Supplementary note: single-residue variants of a three-helix minibinder against translation initiation factor IF-1

The surface of the target covered by the binder was a mostly nonpolar patch on a small, strand-rich protein. Strand residues with greasy and aromatic side chains formed its center, a loop carrying a proline, a tyrosine, a leucine and an aspartate lay along one side, and acidic residues near the start of the chain lay at the edge. The target was translation initiation factor IF-1 from Pseudomonadota, a protein that binds the small ribosomal subunit as bacterial translation begins. The binder was a minibinder of 66 residues. No binding experiment was done: the structures and the effects on binding described here all come from computation.

Target sequence: MAKEEMLEFEGVVDEVLPDARCRVKLDNGHMVIAYTSGRMKKNRIRILAGDKVTVEMTPYDLDKGRINFRHKDTRAPTPGSGQRRPPQRRFR

Starting binder sequence: SNRMKRMLIRLVRRLAAEYGNPGLYRIFRREIERIDFDRMSRKEAAQELVNRYALSRKALEALANQ

Predicted structure:
């Protein structure tokens, strides 16, 4: 299996669509239809309009992509998102 | 390498065919042939690829709406 040319782009979600799809406006203004990754669905990561995301695309179809990351303000990982419960750290 | 250039040309050819405008494809291809992807980082080349594709789509859409 060749993972030869996965391209990554930053963008902002323009609209949330049915079936776990989003219309994303890339930083250059190009619009793509991107689906959320299964990992994000398992981790209950919600994607809303206005969210900054990273989109994976192949050079074989530049109108579609896959959202593999949602950029958020800094938060400590929750105990349930990993597999262990780390000691609680408070950043003050 | 000319691989990204060839992929972009193929994508724009399909796009122009979808809009029934092979003449505009010739213009896009000429412009793409002048791009030096080998002087770009991987990230810059990917961005240039998407930039050119988006411009081609917008031009084809604009003419289709005339």
């Amino acid at each position: 299996m060749a993972k030869e040319e996965m391209l990554e782009f930053e963008g902002v979600v323009d609209e949330v669509l049915p079936d776990a799809r989003c219309r994303v406006k890339l930083d250059n203004g190009h619009m793509v239809i991107a689906y959320t990754s299964g990992r994000m669905k398992k981790n209950r990561i919600r994607i809303l309009a206005g969210d900054k995301v990273t989109v994976e695309m192949t050079p074989y179809d530049l109108d579609k992509g896959r959202i593999n990351f949602r950029h958020k303000d800094t938060r400590a990982p929750t105990p349930g998102s990993g597999q262990r419960r780390p000691p609680q750290r408070r950043f003050r | 390498s000319n691989r990204m250039k060839r992929m972009l040309i193929r994508l724009v050819r399909r796009l122009a065919a979808e809009y029934g405008n092979p003449g505009l494809y010739r213009i896009f291809r000429r412009e793409i042939e002048r791009i030096d992807f080998d002087r770009m980082s991987r990230k810059e080349a990917a961005q240039e690829l998407v930039n050119r594709y988006a411009l081609s789509r917008k031009a084809l859409e604009a003419l289709a709406n005339q």

In the starting design, helices 1 and 3 of the binder made the interface. From helix 1, Met7 and Leu11 lay against target Pro59, Tyr60 and Leu62, and Arg3 formed a salt bridge with target Glu5. From helix 3, Ala46, Gln47, Leu49, Val50, Tyr53 and Ala54 covered a nonpolar stretch that included target Leu7, Phe9, His30 and Leu62. Polar contacts surrounded this core: the Arg42 side chain hydrogen-bonded to the backbone of target Met6, Asn51 to target Asn28, and Tyr53 to target Asp63, which also paired with Arg57. Each variant below carried one mutation and was compared with the best design so far, which at first was the starting design.

Variant 1. The mutation Ala46 to Leu, in helix 3 of the binder, was computed to be unfavorable, and the starting design was kept. Ala46 had sat against target Leu7 and Phe9. With leucine the model no longer settled on a reliable placement of the binder, so no new contacts could be read. Leucine is nonpolar like alanine but much bulkier, so a likely reason is that this closely packed spot had little room for it.

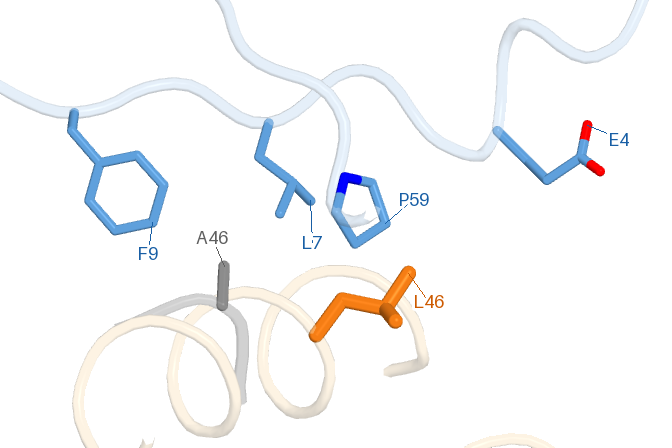
Close-up of Ala46 to Leu, with the old side chain in gray, the new one in orange and target residues Glu4, Leu7, Phe9 and Pro59 in blue. These views use one predicted model apiece and draw its polar contacts as dashes; only those that persist from model to model count as bonds in the text.

Variant 2. The mutation Arg57 to Gly, toward the end of helix 3, was predicted to be strongly deleterious and was not carried forward. Arg57 had formed a salt bridge with target Asp63. The variant had no dependable modelled complex. Glycine removes the whole side chain and also tends to loosen a helix; either effect, or both, may have contributed.

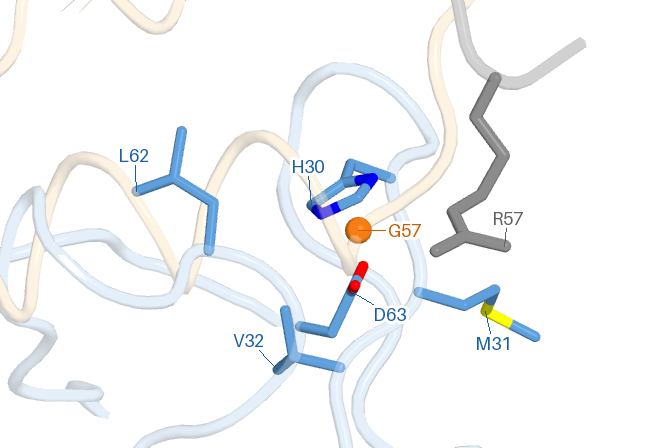
Close-up of Arg57 to Gly, laid onto the earlier design's pose, with target residues His30, Leu62 and Asp63 among those drawn.

Variant 3. With the mutation Tyr53 to Thr, in helix 3, predicted binding was far weaker, and the starting design remained the best. Tyr53 had covered target His30, Leu62 and Asp63 and had also hydrogen-bonded to Asp63. The model could not place the threonine version with confidence. Threonine keeps a hydroxyl group but lacks the large aromatic ring, and the loss of that ring probably explains much of the drop.

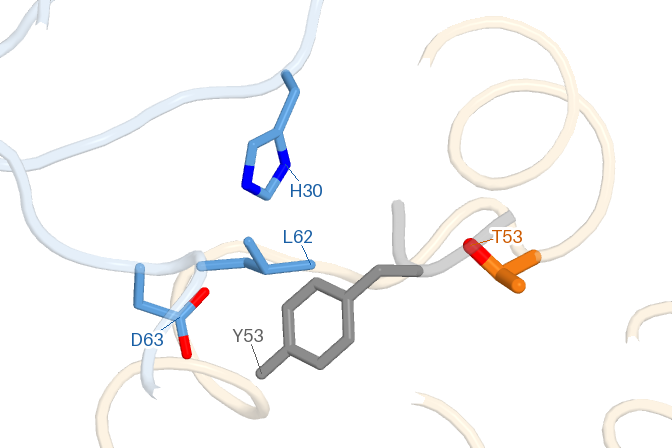
Close-up of Tyr53 to Thr, laid onto the earlier design's pose, with target residues His30, Leu62 and Asp63.

Variant 4. The mutation Val50 to Leu, in helix 3, was computed to be highly favorable, and the variant became the best design so far. Val50 had packed against target Phe9, His30 and Leu62. Leu50 kept Phe9 and His30, gave up Leu62, and reached target Leu26 and Asn28. Gln47 of the binder lost its contact with Phe9 at the same time. The longer nonpolar side chain presumably filled this part of the surface better than valine had.

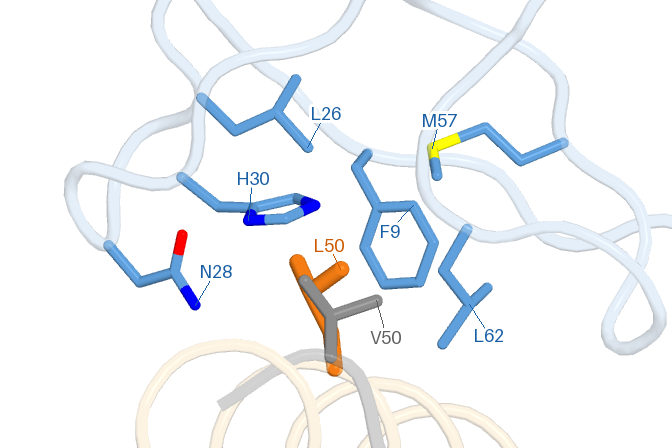
Close-up of Val50 to Leu, with target residues Phe9, Leu26, Asn28, His30, Met57 and Leu62.

Variant 5. The mutation Leu49 to Met, next to the new Leu50, was predicted to be beneficial, and it too was carried forward. In the design before it, Leu49 rested on target Leu62; Met49 covered both Leu62 and Pro59. Elsewhere, binder Arg3 gained a hydrogen bond to target Tyr60. Methionine is a long, flexible nonpolar side chain, which may have helped it span both residues, although the new Arg3 contact could also have played a part.

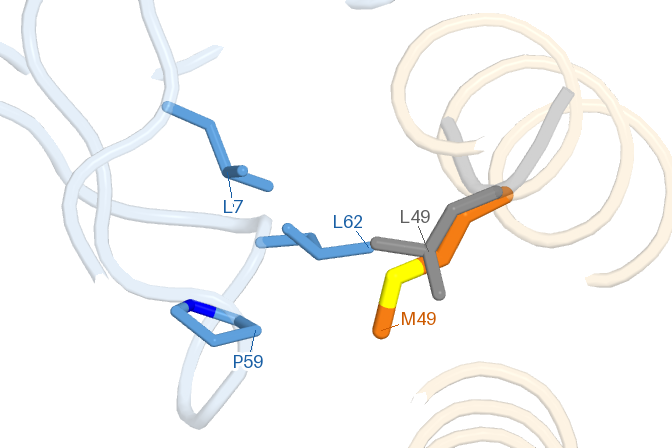
Close-up of Leu49 to Met, with target residues Leu7, Pro59 and Leu62.

Variant 6. The mutation Ala46 to Gly returned to the position of the first variant, this time with a smaller residue, and was predicted to be neutral. It was not adopted. Ala46 had packed against target Leu7 and Phe9, whereas Gly46 made only marginal contact with them. Binder Gln47 regained its packing on Phe9, which may have offset the loss. Together with the leucine result, this suggests that the site tolerated a small residue better than a large one.

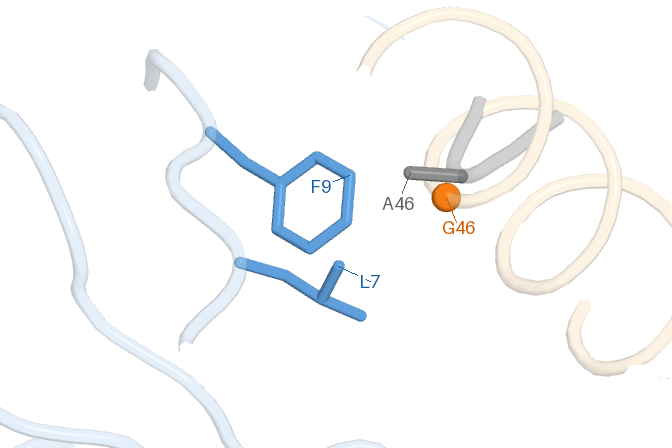
Close-up of Ala46 to Gly, with target residues Leu7 and Phe9.

Variant 7. For the mutation Arg14 to Gln, in helix 1, computed binding was essentially unchanged, and the best design so far stayed in place. Arg14 had only grazed target Tyr60, and Gln14 had no lasting contact with the target at all. The mutation removed a positive charge, but at a position that contributed little to the modelled interface, so a negligible effect is unsurprising.

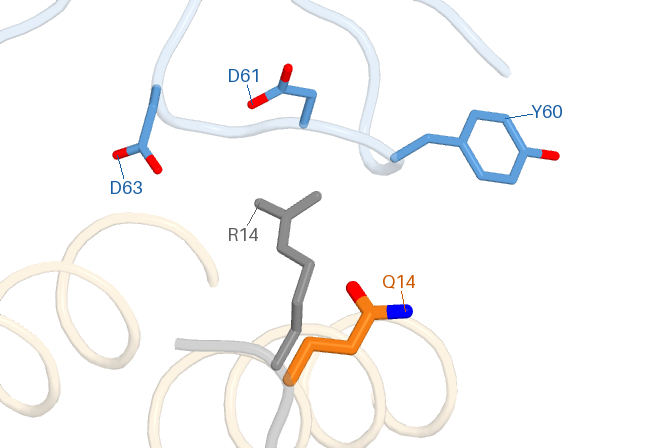
Close-up of Arg14 to Gln, with target residues Tyr60, Asp61 and Asp63.

Variant 8. The mutation Leu50 to Gln, at the position changed in variant 4, was expected to give a much weaker binder and was dropped. Leu50 had lain against target Phe9, Leu26, Asn28 and His30. With glutamine, the model gave no trustworthy arrangement of the two chains. Glutamine is not a small residue, so the likelier problem is its polarity: it would place an amide group among mostly nonpolar and aromatic neighbors.

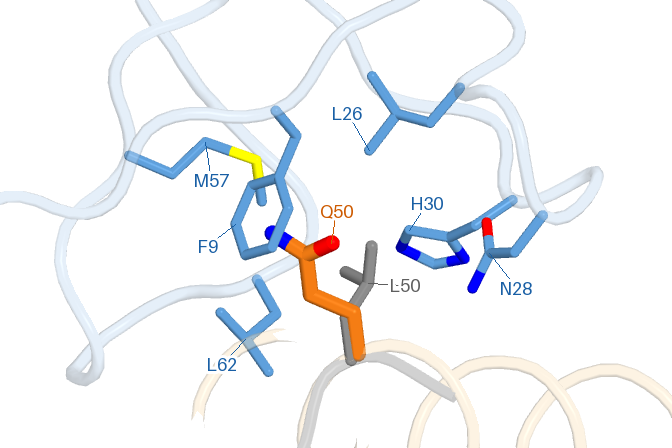
Close-up of Leu50 to Gln, laid onto the earlier design's pose, with target residues Phe9, Leu26, Asn28, His30, Met57 and Leu62.

Variant 9. The mutation Arg57 to Tyr was predicted to be about neutral, so the arginine was retained. The salt bridge between Arg57 and target Asp63 disappeared, and Tyr57 made only slight contact with Asp63 and His30. The hydrogen bond from the Arg42 side chain to the backbone of target Glu4 was lost as well. The contacts therefore do not explain why binding held up. The result does imply that the salt bridge was not indispensable, and that the poor showing of glycine here, seen in the starting design, was not simply a matter of lost charge.

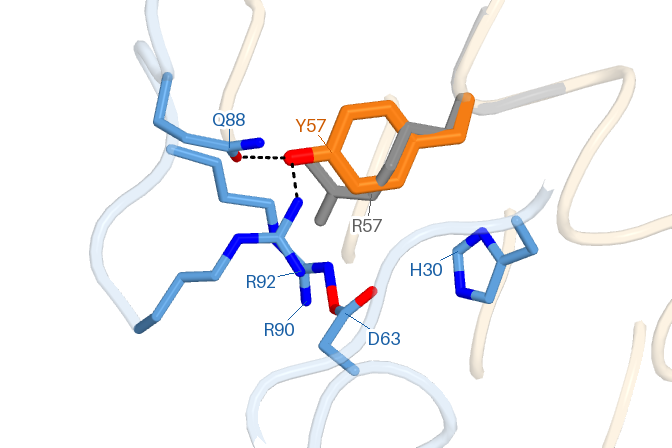
Close-up of Arg57 to Tyr, with the old binder laid onto the new pose and target residues His30, Asp63, Gln88, Arg90 and Arg92.

Variant 10. The mutation Ala54 to Pro, within helix 3, was computed to be very unfavorable, and the best design so far did not change. Ala54 had packed on target His30. No reliable complex was obtained for the proline version. Proline is poorly tolerated inside helices, so the damage probably came from disturbing the helix that carried most of the interface rather than from the loss of one small contact.

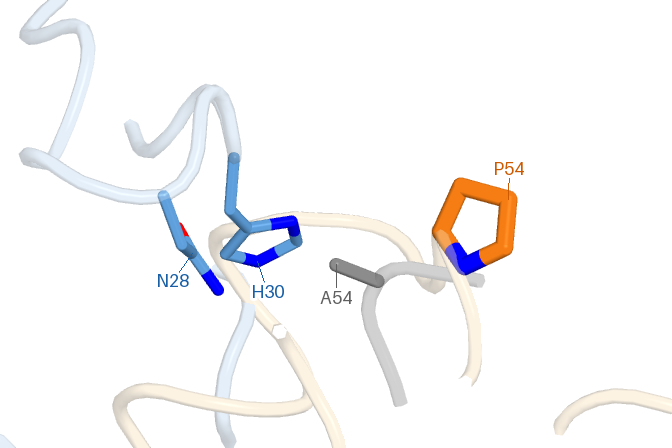
Close-up of Ala54 to Pro, laid onto the earlier design's pose, with target residues Asn28 and His30.

Variant 11. With the mutation Asn51 to Ser, in helix 3, predicted binding was weaker, and the asparagine was kept. Asn51 had hydrogen-bonded to target Asn28; Ser51 only brushed against that residue. Binder Gln47 packed on target Phe9 again, but the Arg42 hydrogen bond to the backbone of Glu4 was lost. Serine is polar but shorter than asparagine, and was perhaps too short to keep the contact with Asn28.

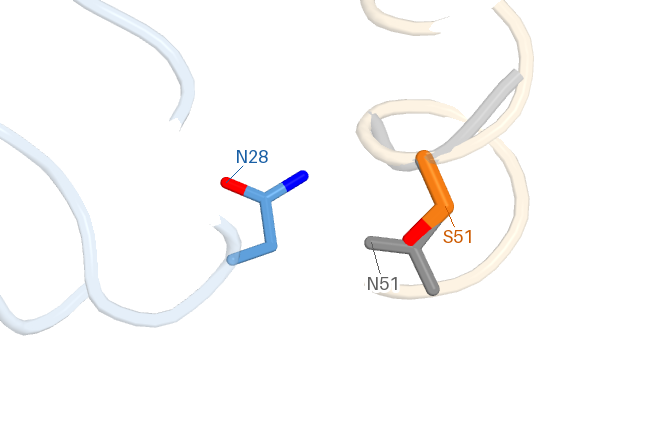
Close-up of Asn51 to Ser, with target residue Asn28.

Variant 12. The mutation Arg3 to Phe, near the start of helix 1, was predicted to be beneficial, and the variant became the best design so far. Arg3 had formed a salt bridge with target Glu5 and a hydrogen bond to target Tyr60. Phe3 gave up both and packed on target Pro59 instead. Aromatic rings often pack well against proline, and here that nonpolar contact appears to have outweighed the polar ones.

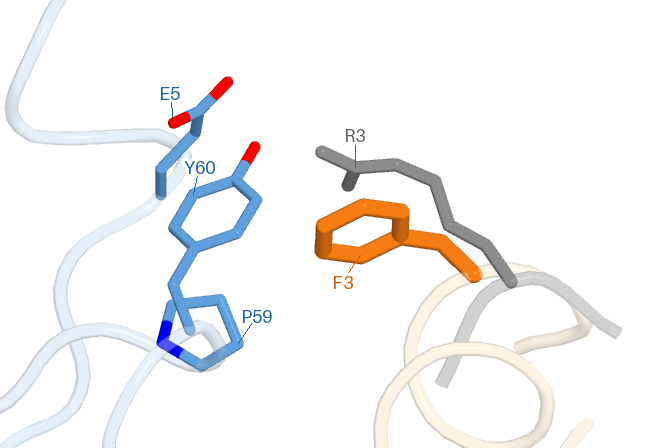
Close-up of Arg3 to Phe, with target residues Glu5, Pro59 and Tyr60.

Variant 13. The mutation Leu11 to Ile, in helix 1, was computed to make no real difference and was not taken up. Both side chains packed on target Tyr60 and Leu62. Leucine and isoleucine are equal in size and similarly nonpolar, differing only in where they branch, which fits the unchanged contacts and outcome.

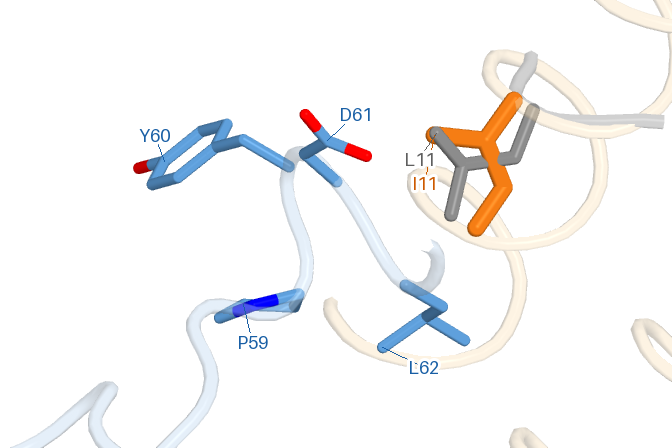
Close-up of Leu11 to Ile, with target residues Pro59, Tyr60, Asp61 and Leu62.

Variant 14. The mutation Leu50 to Val restored the starting residue in a design that now also carried Met49 and Phe3. It was expected to be a weaker binder, and Leu50 was kept. Val50 contacted target Phe9, His30 and Leu62 but no longer reached Leu26 or Asn28. This mirrored variant 4 and supports the same inference, that the shorter side chain filled the site less well.

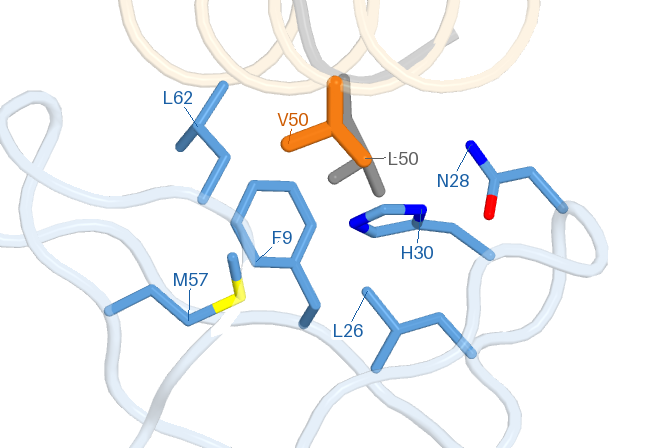
Close-up of Leu50 to Val, with target residues Phe9, Leu26, Asn28, His30, Met57 and Leu62.

Variant 15. The mutation Leu50 to Pro was predicted to be severely deleterious and was rejected. The contacts of Leu50 with target Phe9, Leu26, Asn28 and His30 could not be compared with new ones, because the model found no convincing placement for the variant. Proline is nonpolar, so polarity was not the issue; a disrupted helix and a poorer fill of the site are the probable causes.

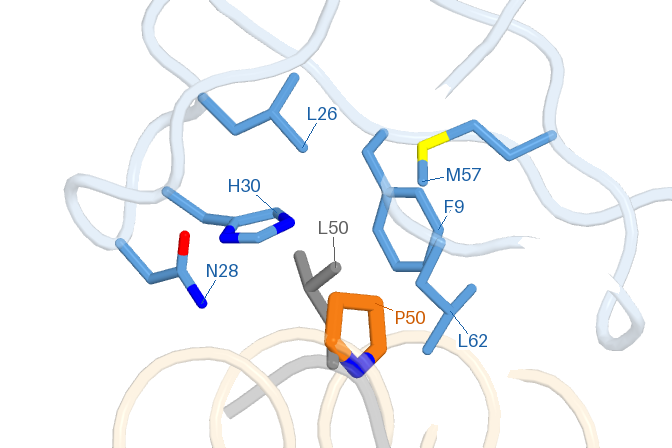
Close-up of Leu50 to Pro, laid onto the earlier design's pose, with target residues Phe9, Leu26, Asn28, His30, Met57 and Leu62.

Variant 16. The mutation Phe3 to Gly, in helix 1, was computed to be unfavorable, and the phenylalanine stayed. Phe3 had packed on target Pro59, while Gly3 kept no stable contact with the target. Having no side chain, glycine could not replace the aromatic surface, which probably accounts for the loss.

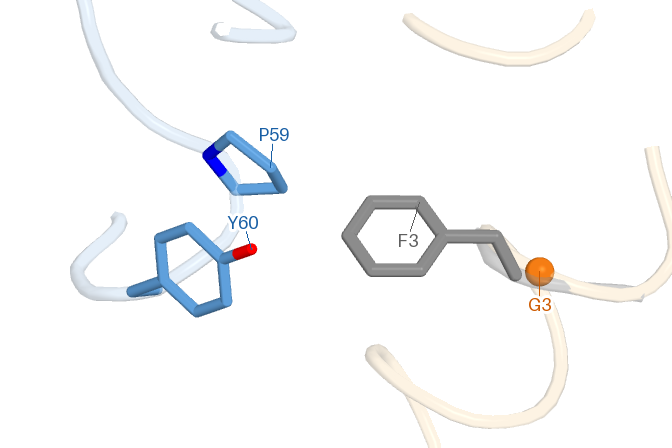
Close-up of Phe3 to Gly, with target residues Pro59 and Tyr60.

Variant 17. With the mutation Phe3 to Asp, predicted binding was again weaker than that of the best design so far, which was left unaltered. The packing on target Pro59 vanished, and Asp3 formed no consistent contact in its place. A small, charged side chain is a poor substitute for an aromatic ring against proline.

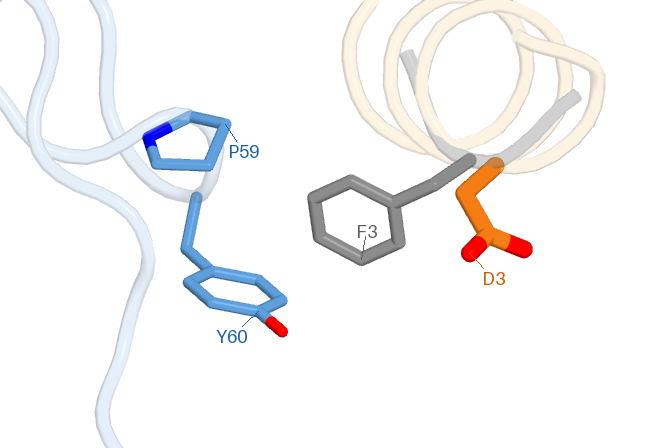
Close-up of Phe3 to Asp, with target residues Pro59 and Tyr60.

Variant 18. The mutation Phe3 to Trp, which exchanged one aromatic residue for a larger one, was predicted to be deleterious and was not carried forward. Trp3 packed on target Pro59, just as Phe3 had, so the contacts do not account for the result. The greater bulk of tryptophan may have fitted less well, but that remains a guess.

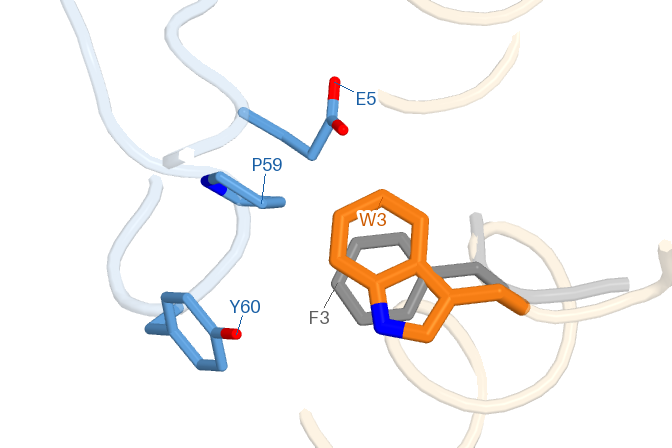
Close-up of Phe3 to Trp, with target residues Glu5, Pro59 and Tyr60.

Variant 19. The mutation Tyr53 to His, in helix 3, was expected to give a far weaker binder, and Tyr53 was retained. Tyr53 had packed on target His30, Leu62 and Asp63 and hydrogen-bonded to Asp63; His53 kept only the packing on Leu62. Nearby, Leu50 gained target Met57 but lost Asn28. Histidine is aromatic but smaller and more polar than tyrosine, and seems to have been an inadequate replacement.

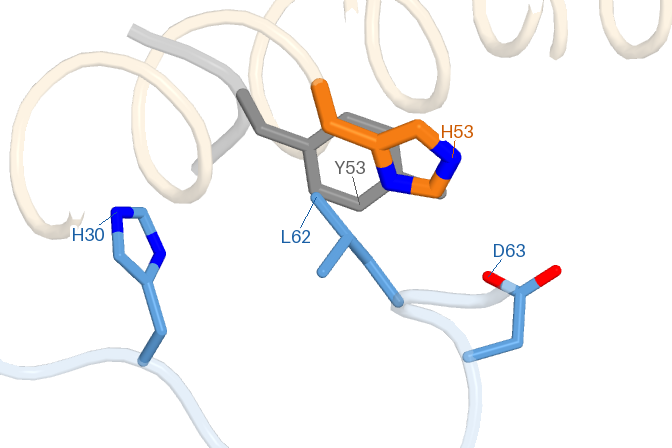
Close-up of Tyr53 to His, with target residues His30, Leu62 and Asp63.

The best design overall was therefore the one reached with variant 12. It differed from the starting design by Arg3 to Phe, Leu49 to Met and Val50 to Leu, and its predicted binding was much stronger than that of the start.

Final binder sequence: SNFMKRMLIRLVRRLAAEYGNPGLYRIFRREIERIDFDRMSRKEAAQEMLNRYALSRKALEALANQ

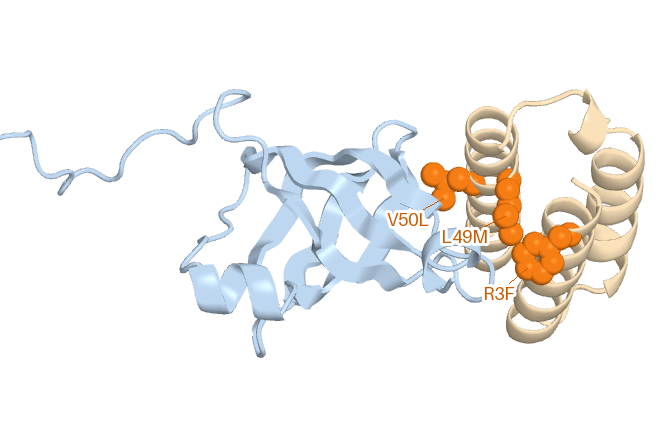
The whole final complex, with the target in pale blue, the binder in pale orange and the side chains that differ from the start shown as orange spheres.

What the predictions favored against this target was a well-formed helix 3 with a nonpolar center, supported by nonpolar contacts from helix 1. Binder position 50 mattered greatly. Leucine, which reached target Phe9, Leu26, Asn28 and His30, was preferred to the shorter valine in two different backgrounds, and glutamine and proline were much worse. Position 53 called for tyrosine, whose ring and hydrogen bond served target His30, Leu62 and Asp63; neither threonine nor histidine was an adequate stand-in. At position 49, methionine over target Pro59 and Leu62 was favored over leucine, though a contact gained elsewhere leaves the reason uncertain.

Position 3 favored phenylalanine against target Pro59. Arginine, glycine, aspartate and tryptophan all scored lower in the predictions, so an aromatic ring helped but a larger one did not. Position 11 accepted either leucine or isoleucine over target Tyr60 and Leu62. Position 46, beside target Leu7 and Phe9, was best kept small, and position 51 favored asparagine, which could hydrogen-bond to target Asn28. Position 57 was less clear: arginine paired with target Asp63 and tyrosine did about as well, but glycine was much worse in the starting design. Position 14 had little influence.

The predictions therefore advise against proline within helix 3, polar side chains at position 50, bulk at position 46 and the loss of the tyrosine at position 53. They also suggest that a charged contact at the rim, like the one Arg3 made with target Glu5, can be worth trading for good nonpolar packing. These remain modelled preferences, and only an experiment could show whether the design binds.